The target is a helicase-associated protein, or possibly one domain of it.

Target sequence: MDNSSRFEMYKDAIIEFSKREGHCFIPAVHVEIINGKEIFLGAWVGYARQRKKKNQISKARALELESIPGWEWGPLKPGPTTDKNRNNNILKMRAAGHSLRQIADEFELSRQRIHQIVKGKNV

Starting binder sequence: SEEEEEGLSPFARLSRRRRRELRRLARRFRRLAERLWNGEVPEGEPKEVIEKIERALRDEDPEFTAEVIREVLGL

Structure prediction before any mutation:
Amino acid sequence: MDNSSRFEMYKDAIIEFSKREGHCFIPAVHVEIINGKEIFLGAWVGYARQRKKKNQISKARALELESIPGWEWGPLKPGPTTDKNRNNNILKMRAAGHSLRQIADEFELSRQRIHQIVKGKNV
Amino acid sequence: SEEEEEGLSPFARLSRRRRRELRRLARRFRRLAERLWNGEVPEGEPKEVIEKIERALRDEDPEFTAEVIREVLGL
């Protein structure tokens, strides 16, 4: 597979992640499964973001990624916009045995977002 | 906010032995990410490294784990 086809493969994987999750904040360790193939999307995206920070990514490649709806170069940062009270209540509800779906409905977040909050502070 | 203080980062709160292991895994992970970016397809190795990182942190709180992964990998 040449570099052009491989870049397109990762771009398609970002789009699939975004369709499912509603955002492009892809964790570094994320593996995306497409047609039974493991695509190490988090590693690839993380490296792309490092290249951008160092001004070591071509303008053409940067523009292609920027064309993806919701794409942000990041970094993903925890900060004052984190809703600590909401997240604490989510954790309490999970500890009480509620399903991720029940919690998602209660707080009007996606199930995937609830899973991220339960699994870690920021993704 | 209070978290902007000069407190220990999630990574720094880990034992010395765990920090060394995670640094080794993080260097390996970054090299694999570069190879992926350059069009290589390392057989099985990226999954192995990811599993080792997650296993090294499996007994920690999920919020703590996510912060450590982000801090250690620099991503």

All structures and changes in binding described here are predictions from a computational model, and none has been measured.

What happens when the binder takes F29→W/V41→A/E63→Q/L73→M? F29, in its second helix, rests on the target's A28 and A43. V41 grazes target R6, L73 grazes target A28 and Q50, and E63 has no steady contact. This mutant underperforms the start in silico. W29 reaches target G46 and hydrogen-bonds to the backbone of A28, but the binder shifts and loses its backbone hydrogen bonds to target R6 and Q50. The larger ring may be responsible, though the swaps cannot be separated.

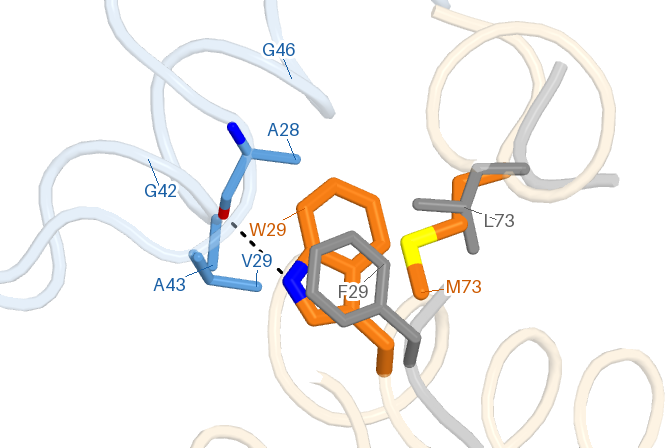
F29→W and L73→M near target A28, A43 and G46, with old side chains gray, new ones orange and target residues blue. Throughout, dashed lines are the polar contacts of just the one model drawn; the description keeps to bonds found in a majority of the models.

How does F29→E fare alone, putting an acid against the same target alanines? Predicted affinity decreases sharply, and the model cannot place the binder with confidence. Alanines offer a charge no partner, so this patch probably needs a nonpolar cover.

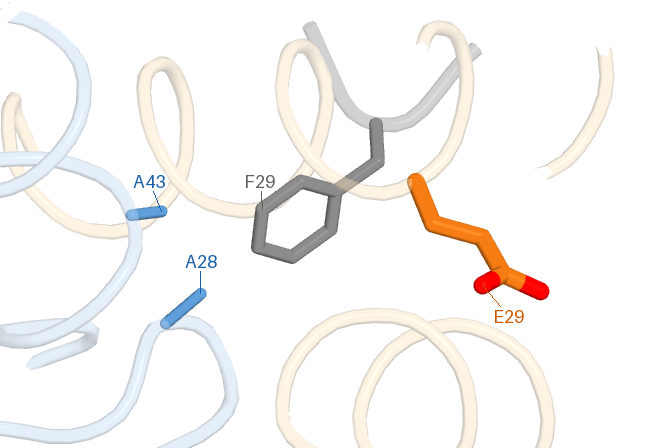
F29→E overlaid on the earlier pose, beside target A28 and A43.

What about W37→Y, where the second helix lies against the target's W44, Y47, A48 and I57? The mutant outperforms the start in silico and becomes the best design so far. Y37 keeps W44, Y47 and A48, trades I57 for R51, and hydrogen-bonds to target R61. As the pose shifts, binder V41, I50 and R70 gain contacts with target R6, V31 and A96, respectively, while G74 loses its bond to target Q50. Tyrosine seems to suit a site with aromatic walls and a polar edge.

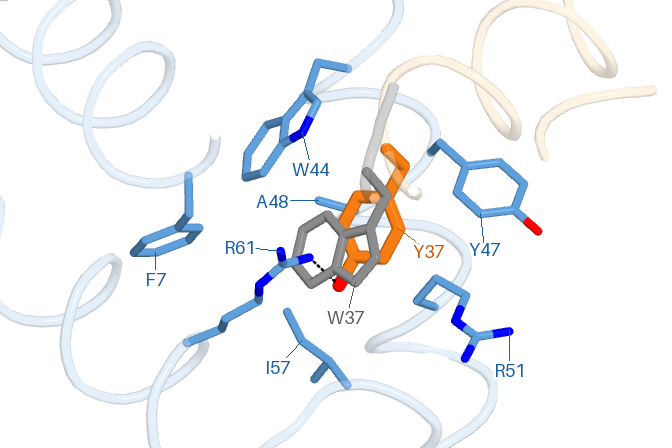
W37→Y among target W44, Y47, A48, R51, I57 and R61.

R70, in the binder's fourth helix, now leans on target A96 and H98 and hydrogen-bonds to the latter. What does R70→L do? It is expected to reduce affinity greatly, and no reliable pose emerges. Leucine lacks arginine's reach and polar tip, which may matter here, although so peripheral a contact hardly explains the size of the effect.

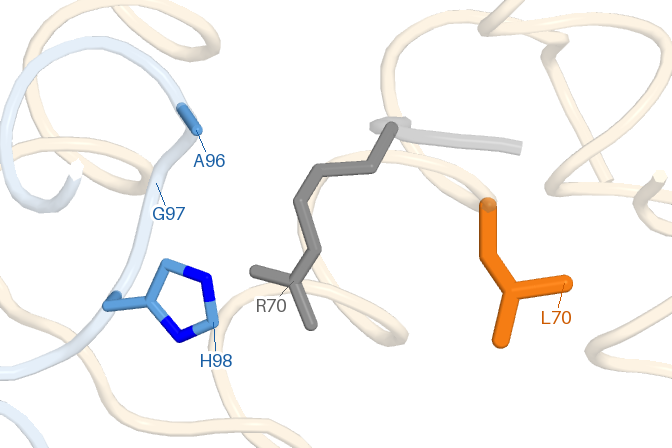
R70→L overlaid on the earlier pose, near target A96, G97 and H98.

Does R13→A/F64→L/E67→K/V72→A make a difference? Of these binder residues, only V72 meets the target, brushing Q50. Predicted affinity increases, and all four swaps join Y37 in the best design so far. The new side chains add no contacts, but binder L75 now packs against target Q50. An indirect effect on how the helices settle is plausible, and no single swap can take the credit.

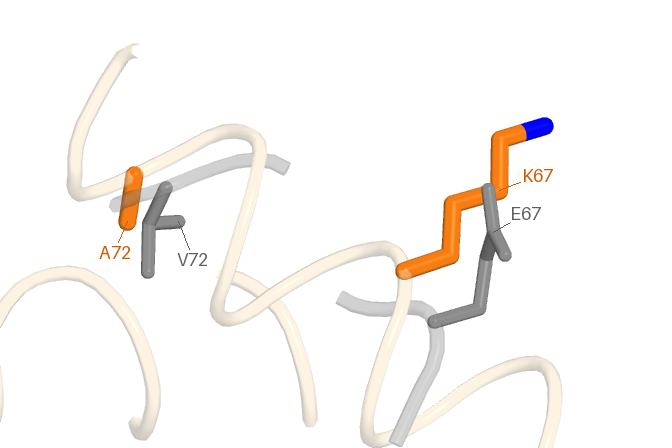
V72→A and E67→K, with no target residue close enough to be drawn.

Binder D61 sits in the loop before the fourth helix, without a steady target contact. How does D61→P turn out? This is expected to be a much weaker binder. P61 makes no contact either, yet the pose moves: new contacts form with target R6 and A28, while binder E34, V41 and K47 lose interactions with target Y47, R6 and E38. Proline may force the loop into a shape that repositions the helices.

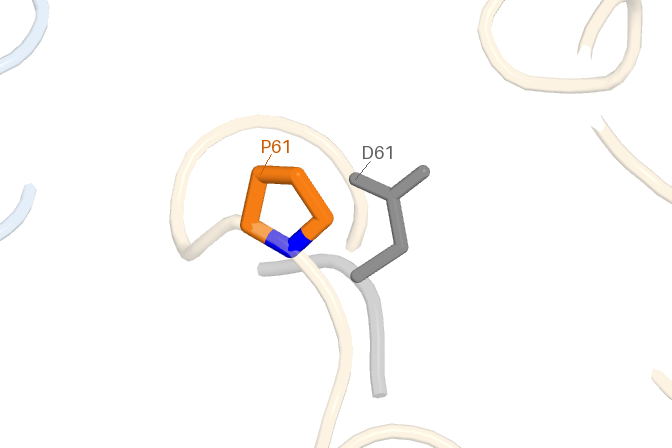
D61→P with the old binder overlaid on the new pose and no target residue near enough to show.

And L75→P, at the binder's C-terminus? The leucine lies against target R49 and Q50, and its backbone hydrogen-bonds to target K53. Predicted affinity falls steeply. P75 has no lasting contact, the backbone bonds from binder L73 and G74 to target Q50 and K53 vanish, and so does the bond from binder E34 to target Y47. The tail probably needs both leucine's reach and a backbone free to line up with the target helix.

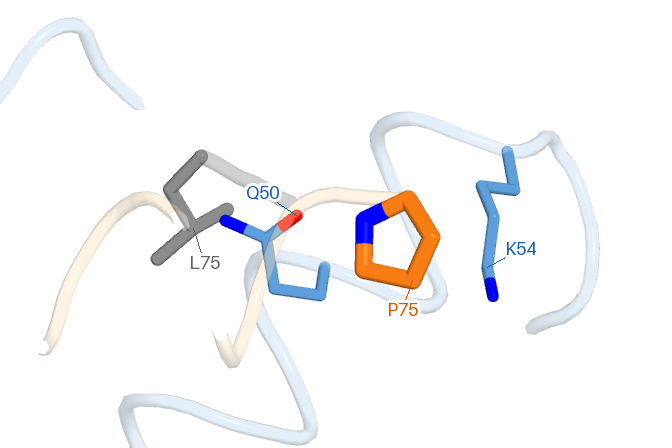
L75→P near target Q50 and K54, with the old binder overlaid on the new pose.

What comes of F29→V/E34→F/I50→L/L75→A? Binder F29 covers target A28 and A43, E34 packs and hydrogen-bonds with target Y47, I50 sits on target V29, V31 and F40, and L75 rests on target R49 and Q50. The mutant underperforms badly in silico, with no trustworthy pose. Several parts of the interface change at once, so the cause cannot be assigned.

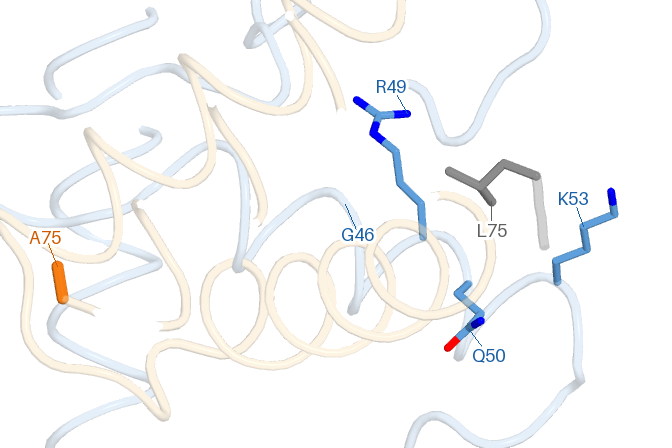
L75→A overlaid on the earlier pose, beside target G46, R49, Q50 and K53.

What if the only swap is I50→A, where the binder's third helix meets target V29, V31 and F40? A large drop in affinity is predicted, and the model finds no convincing placement. A methyl group is probably too small to fill this hydrophobic patch.

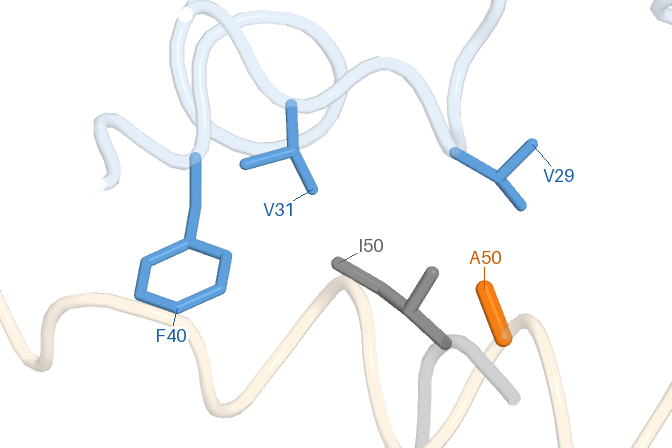
I50→A overlaid on the earlier pose, facing target V29, V31 and F40.

How does the binder respond to E63→A, at a fourth-helix position with no steady partner? Predicted affinity is essentially unchanged, and the swap is not kept. A63 also stays clear of the target. The hydrogen bond from binder E34 to target Y47 disappears, which suggests that this bond is dispensable.

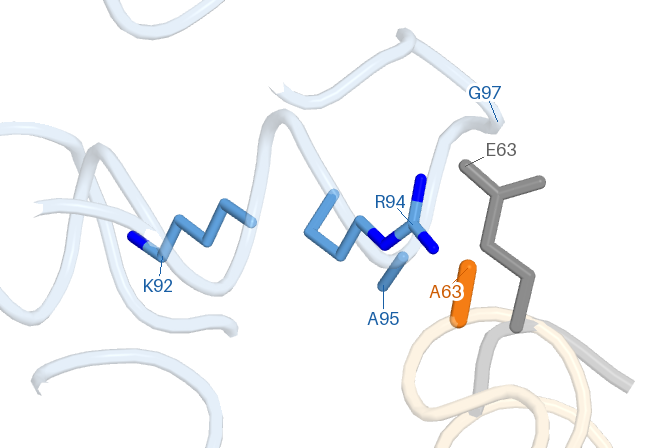
E63→A near target K92, R94, A95 and G97.

G7, in the binder's first helix, likewise holds no contact. Does G7→N matter? The mutant performs about as well in silico as the best design so far, which stays in place. N7 finds no partner, and although the pose shifts and binder L75 stops packing on target Q50, neither change appears costly.

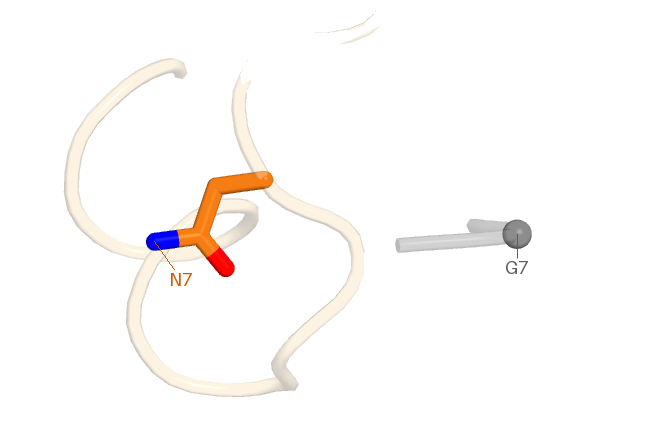
G7→N with the old binder overlaid on the new pose and no target residue within drawing range.

What follows from reversing a charge with E54→K, where the binder's third helix touches target V29? This is expected to reduce affinity substantially. K54 has no steady contact, and the binder adopts a different pose. Losing a touch on valine explains little. The added positive charge may sit poorly on an already basic binder facing a basic target.

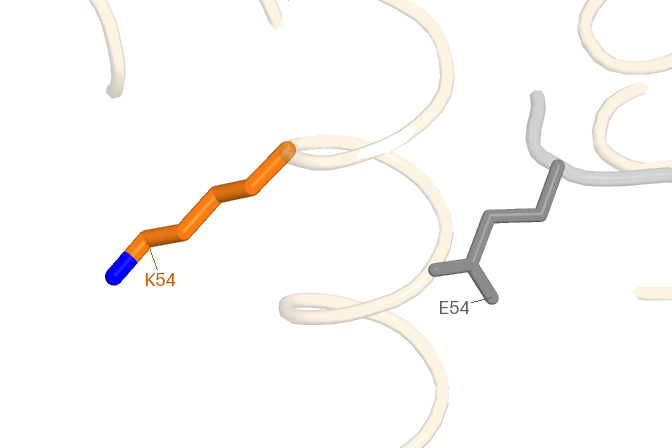
E54→K with the old binder overlaid on the new pose and no target residue close enough to appear.

How about R30→D/E34→L/K47→Y/E54→R? Binder R30 skims target Y47 and Q50, E34 bonds to target Y47, and E54 touches target V29. K47 lies along target E38 and F40, forming a salt bridge with E38. The mutant is expected to be a far weaker binder, and its pose is uncertain. Tyrosine cannot make that salt bridge, and position 54 again turns positive, but neither effect is isolated.

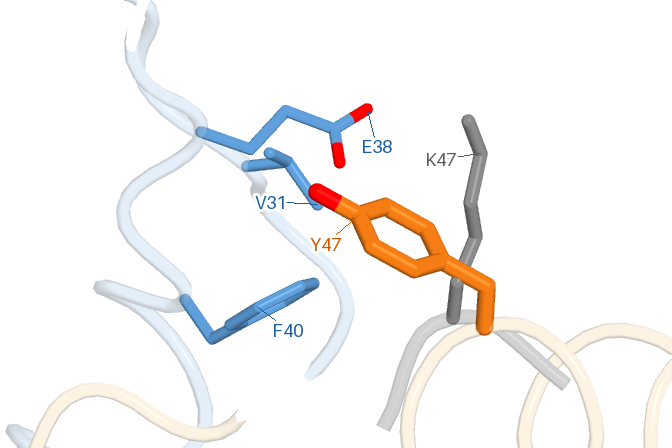
K47→Y overlaid on the earlier pose, near target V31, E38 and F40.

What does E34→F do by itself, setting a ring where the binder's glutamate meets target Y47? Predicted affinity decreases greatly, with no dependable pose. Since the hydrogen bond was lost harmlessly with E63→A, the likelier trouble is a bulky, nonpolar side chain in place of a flexible acid. This swap could be enough to explain the earlier combined mutant that contained it.

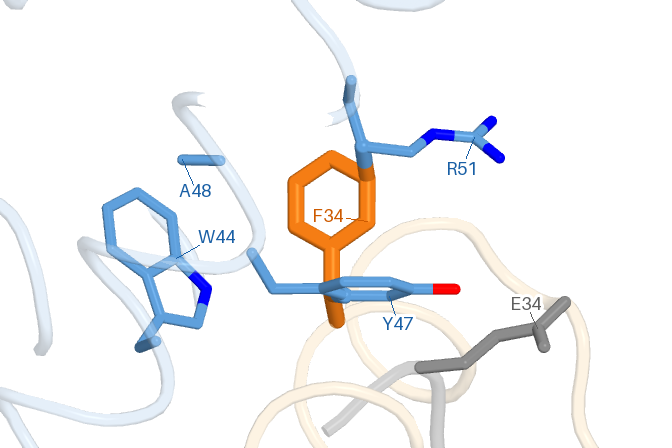
E34→F beside target W44, Y47, A48 and R51.

Where does Y37→I/N38→Y/K47→R/A66→S lead? Binder Y37 nestles among target W44, Y47, A48 and R51 and bonds to R61, while K47 pairs with target E38. N38 only brushes target N3, and A66 has no regular partner. The mutant underperforms by a wide margin in silico and cannot be placed reliably. Losing tyrosine's ring and hydroxyl is a reasonable suspect, though the other swaps may contribute.

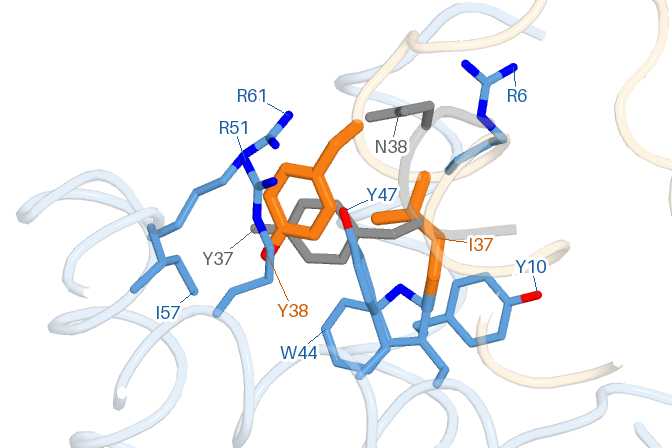
Y37→I and N38→Y near target R6, W44, Y47, R51 and R61.

What is the effect of F29→T/N38→S/I50→E/A72→H? Binder F29 and I50 cover the target's alanine and valine patches, whereas N38 and A72 lightly touch target N3 and Q50. Affinity is expected to fall sharply, and the pose is again unresolved. Polar groups on both hydrophobic patches are a likely cause, in keeping with the single swaps at 29 and 50.

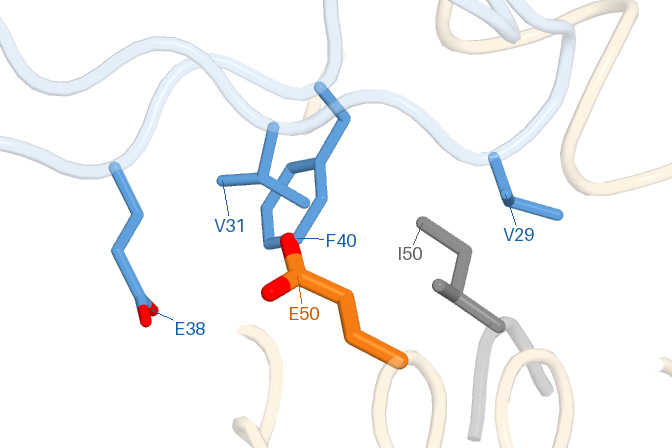
I50→E overlaid on the earlier pose, near target V29, V31, E38 and F40.

How does the binder fare with just I50→L, exchanging the isoleucine on target V29, V31 and F40 for its isomer? Predicted affinity decreases, though less than with alanine. L50 keeps V29 and F40 but misses V31, and binder E34 loses its bond to target Y47. With size and hydrophobicity matched, the position of isoleucine's branch seems to be what fits this patch.

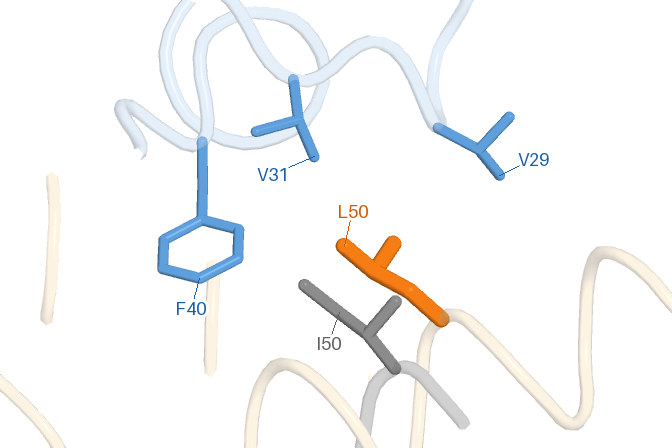
I50→L against target V29, V31 and F40.

What does R30→K/E63→K/I69→V/L75→K bring? Binder R30 skims target Y47 and Q50, I69 grazes target A28, E63 has no steady partner, and L75 holds target R49, Q50 and K53. This is expected to be a much weaker binder. K75 makes no stable contact, and in the shifted pose binder L73 loses its bond to target Q50, while a backbone bond from binder G39 to target R6 replaces V41's packing there. Repulsion of the terminal lysine by target R49 and K53 is plausible, but it was not tested alone.

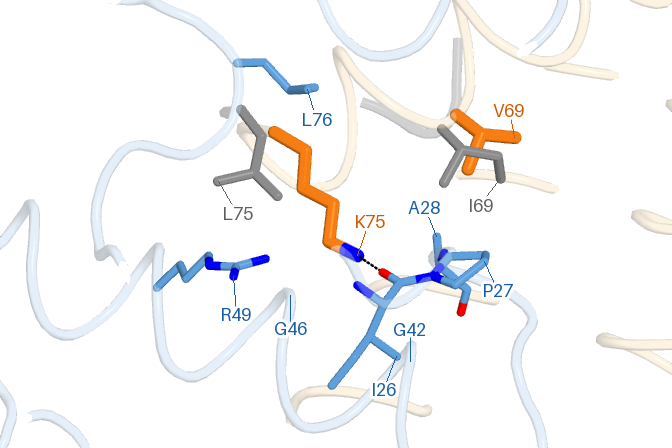
L75→K and I69→V near target A28, G46 and R49, with the old binder overlaid on the new pose.

The best design overall carries R13→A/W37→Y/F64→L/E67→K/V72→A. It far outperforms the start in silico, and its interface is predicted with confidence.

Final binder sequence: SEEEEEGLSPFAALSRRRRRELRRLARRFRRLAERLYNGEVPEGEPKEVIEKIERALRDEDPELTAKVIREALGL

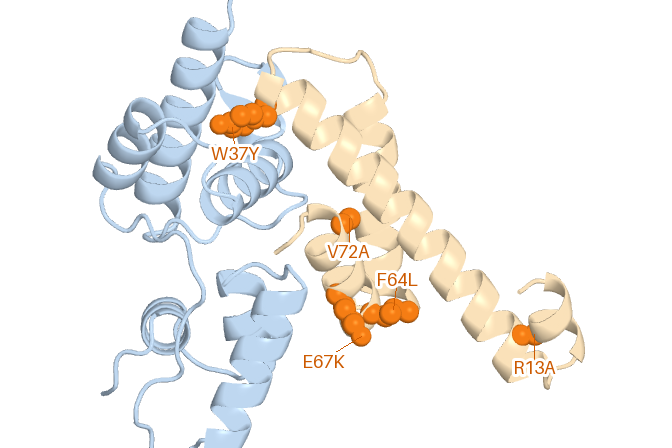
The whole final complex, with the target pale blue, the binder pale orange and side chains that differ from the start as orange spheres.

For this target, the predictions favor well-fitted nonpolar contacts with polar bonds at their edges. In the binder's second helix, that means phenylalanine at 29 over target A28 and A43, and tyrosine at 37, whose ring sits among target W44, Y47, A48 and R51 while its hydroxyl can reach R61. Between them, a small A33 and a flexible E34 lie against target Y47.

In the third helix, they favor isoleucine at 50 on target V29, V31 and F40, flanked by binder P46, I53, E54 and L57. Binder K47 supplies a salt bridge to target E38, though it was never changed alone. At the C-terminus, the preferred arrangement is leucine at 75 on target R49 and Q50, with the tail's backbone bonding to Q50 and K53.

The predictions argue against an acid at binder position 29, a bulky ring at 34, a smaller or differently branched residue at 50, a positive charge at 54, leucine in place of R70, and proline at 61 or 75. Positions 7 and 63 tolerate the single swaps tried, but a residue that makes no contact with the target can still change how the whole binder is predicted to sit.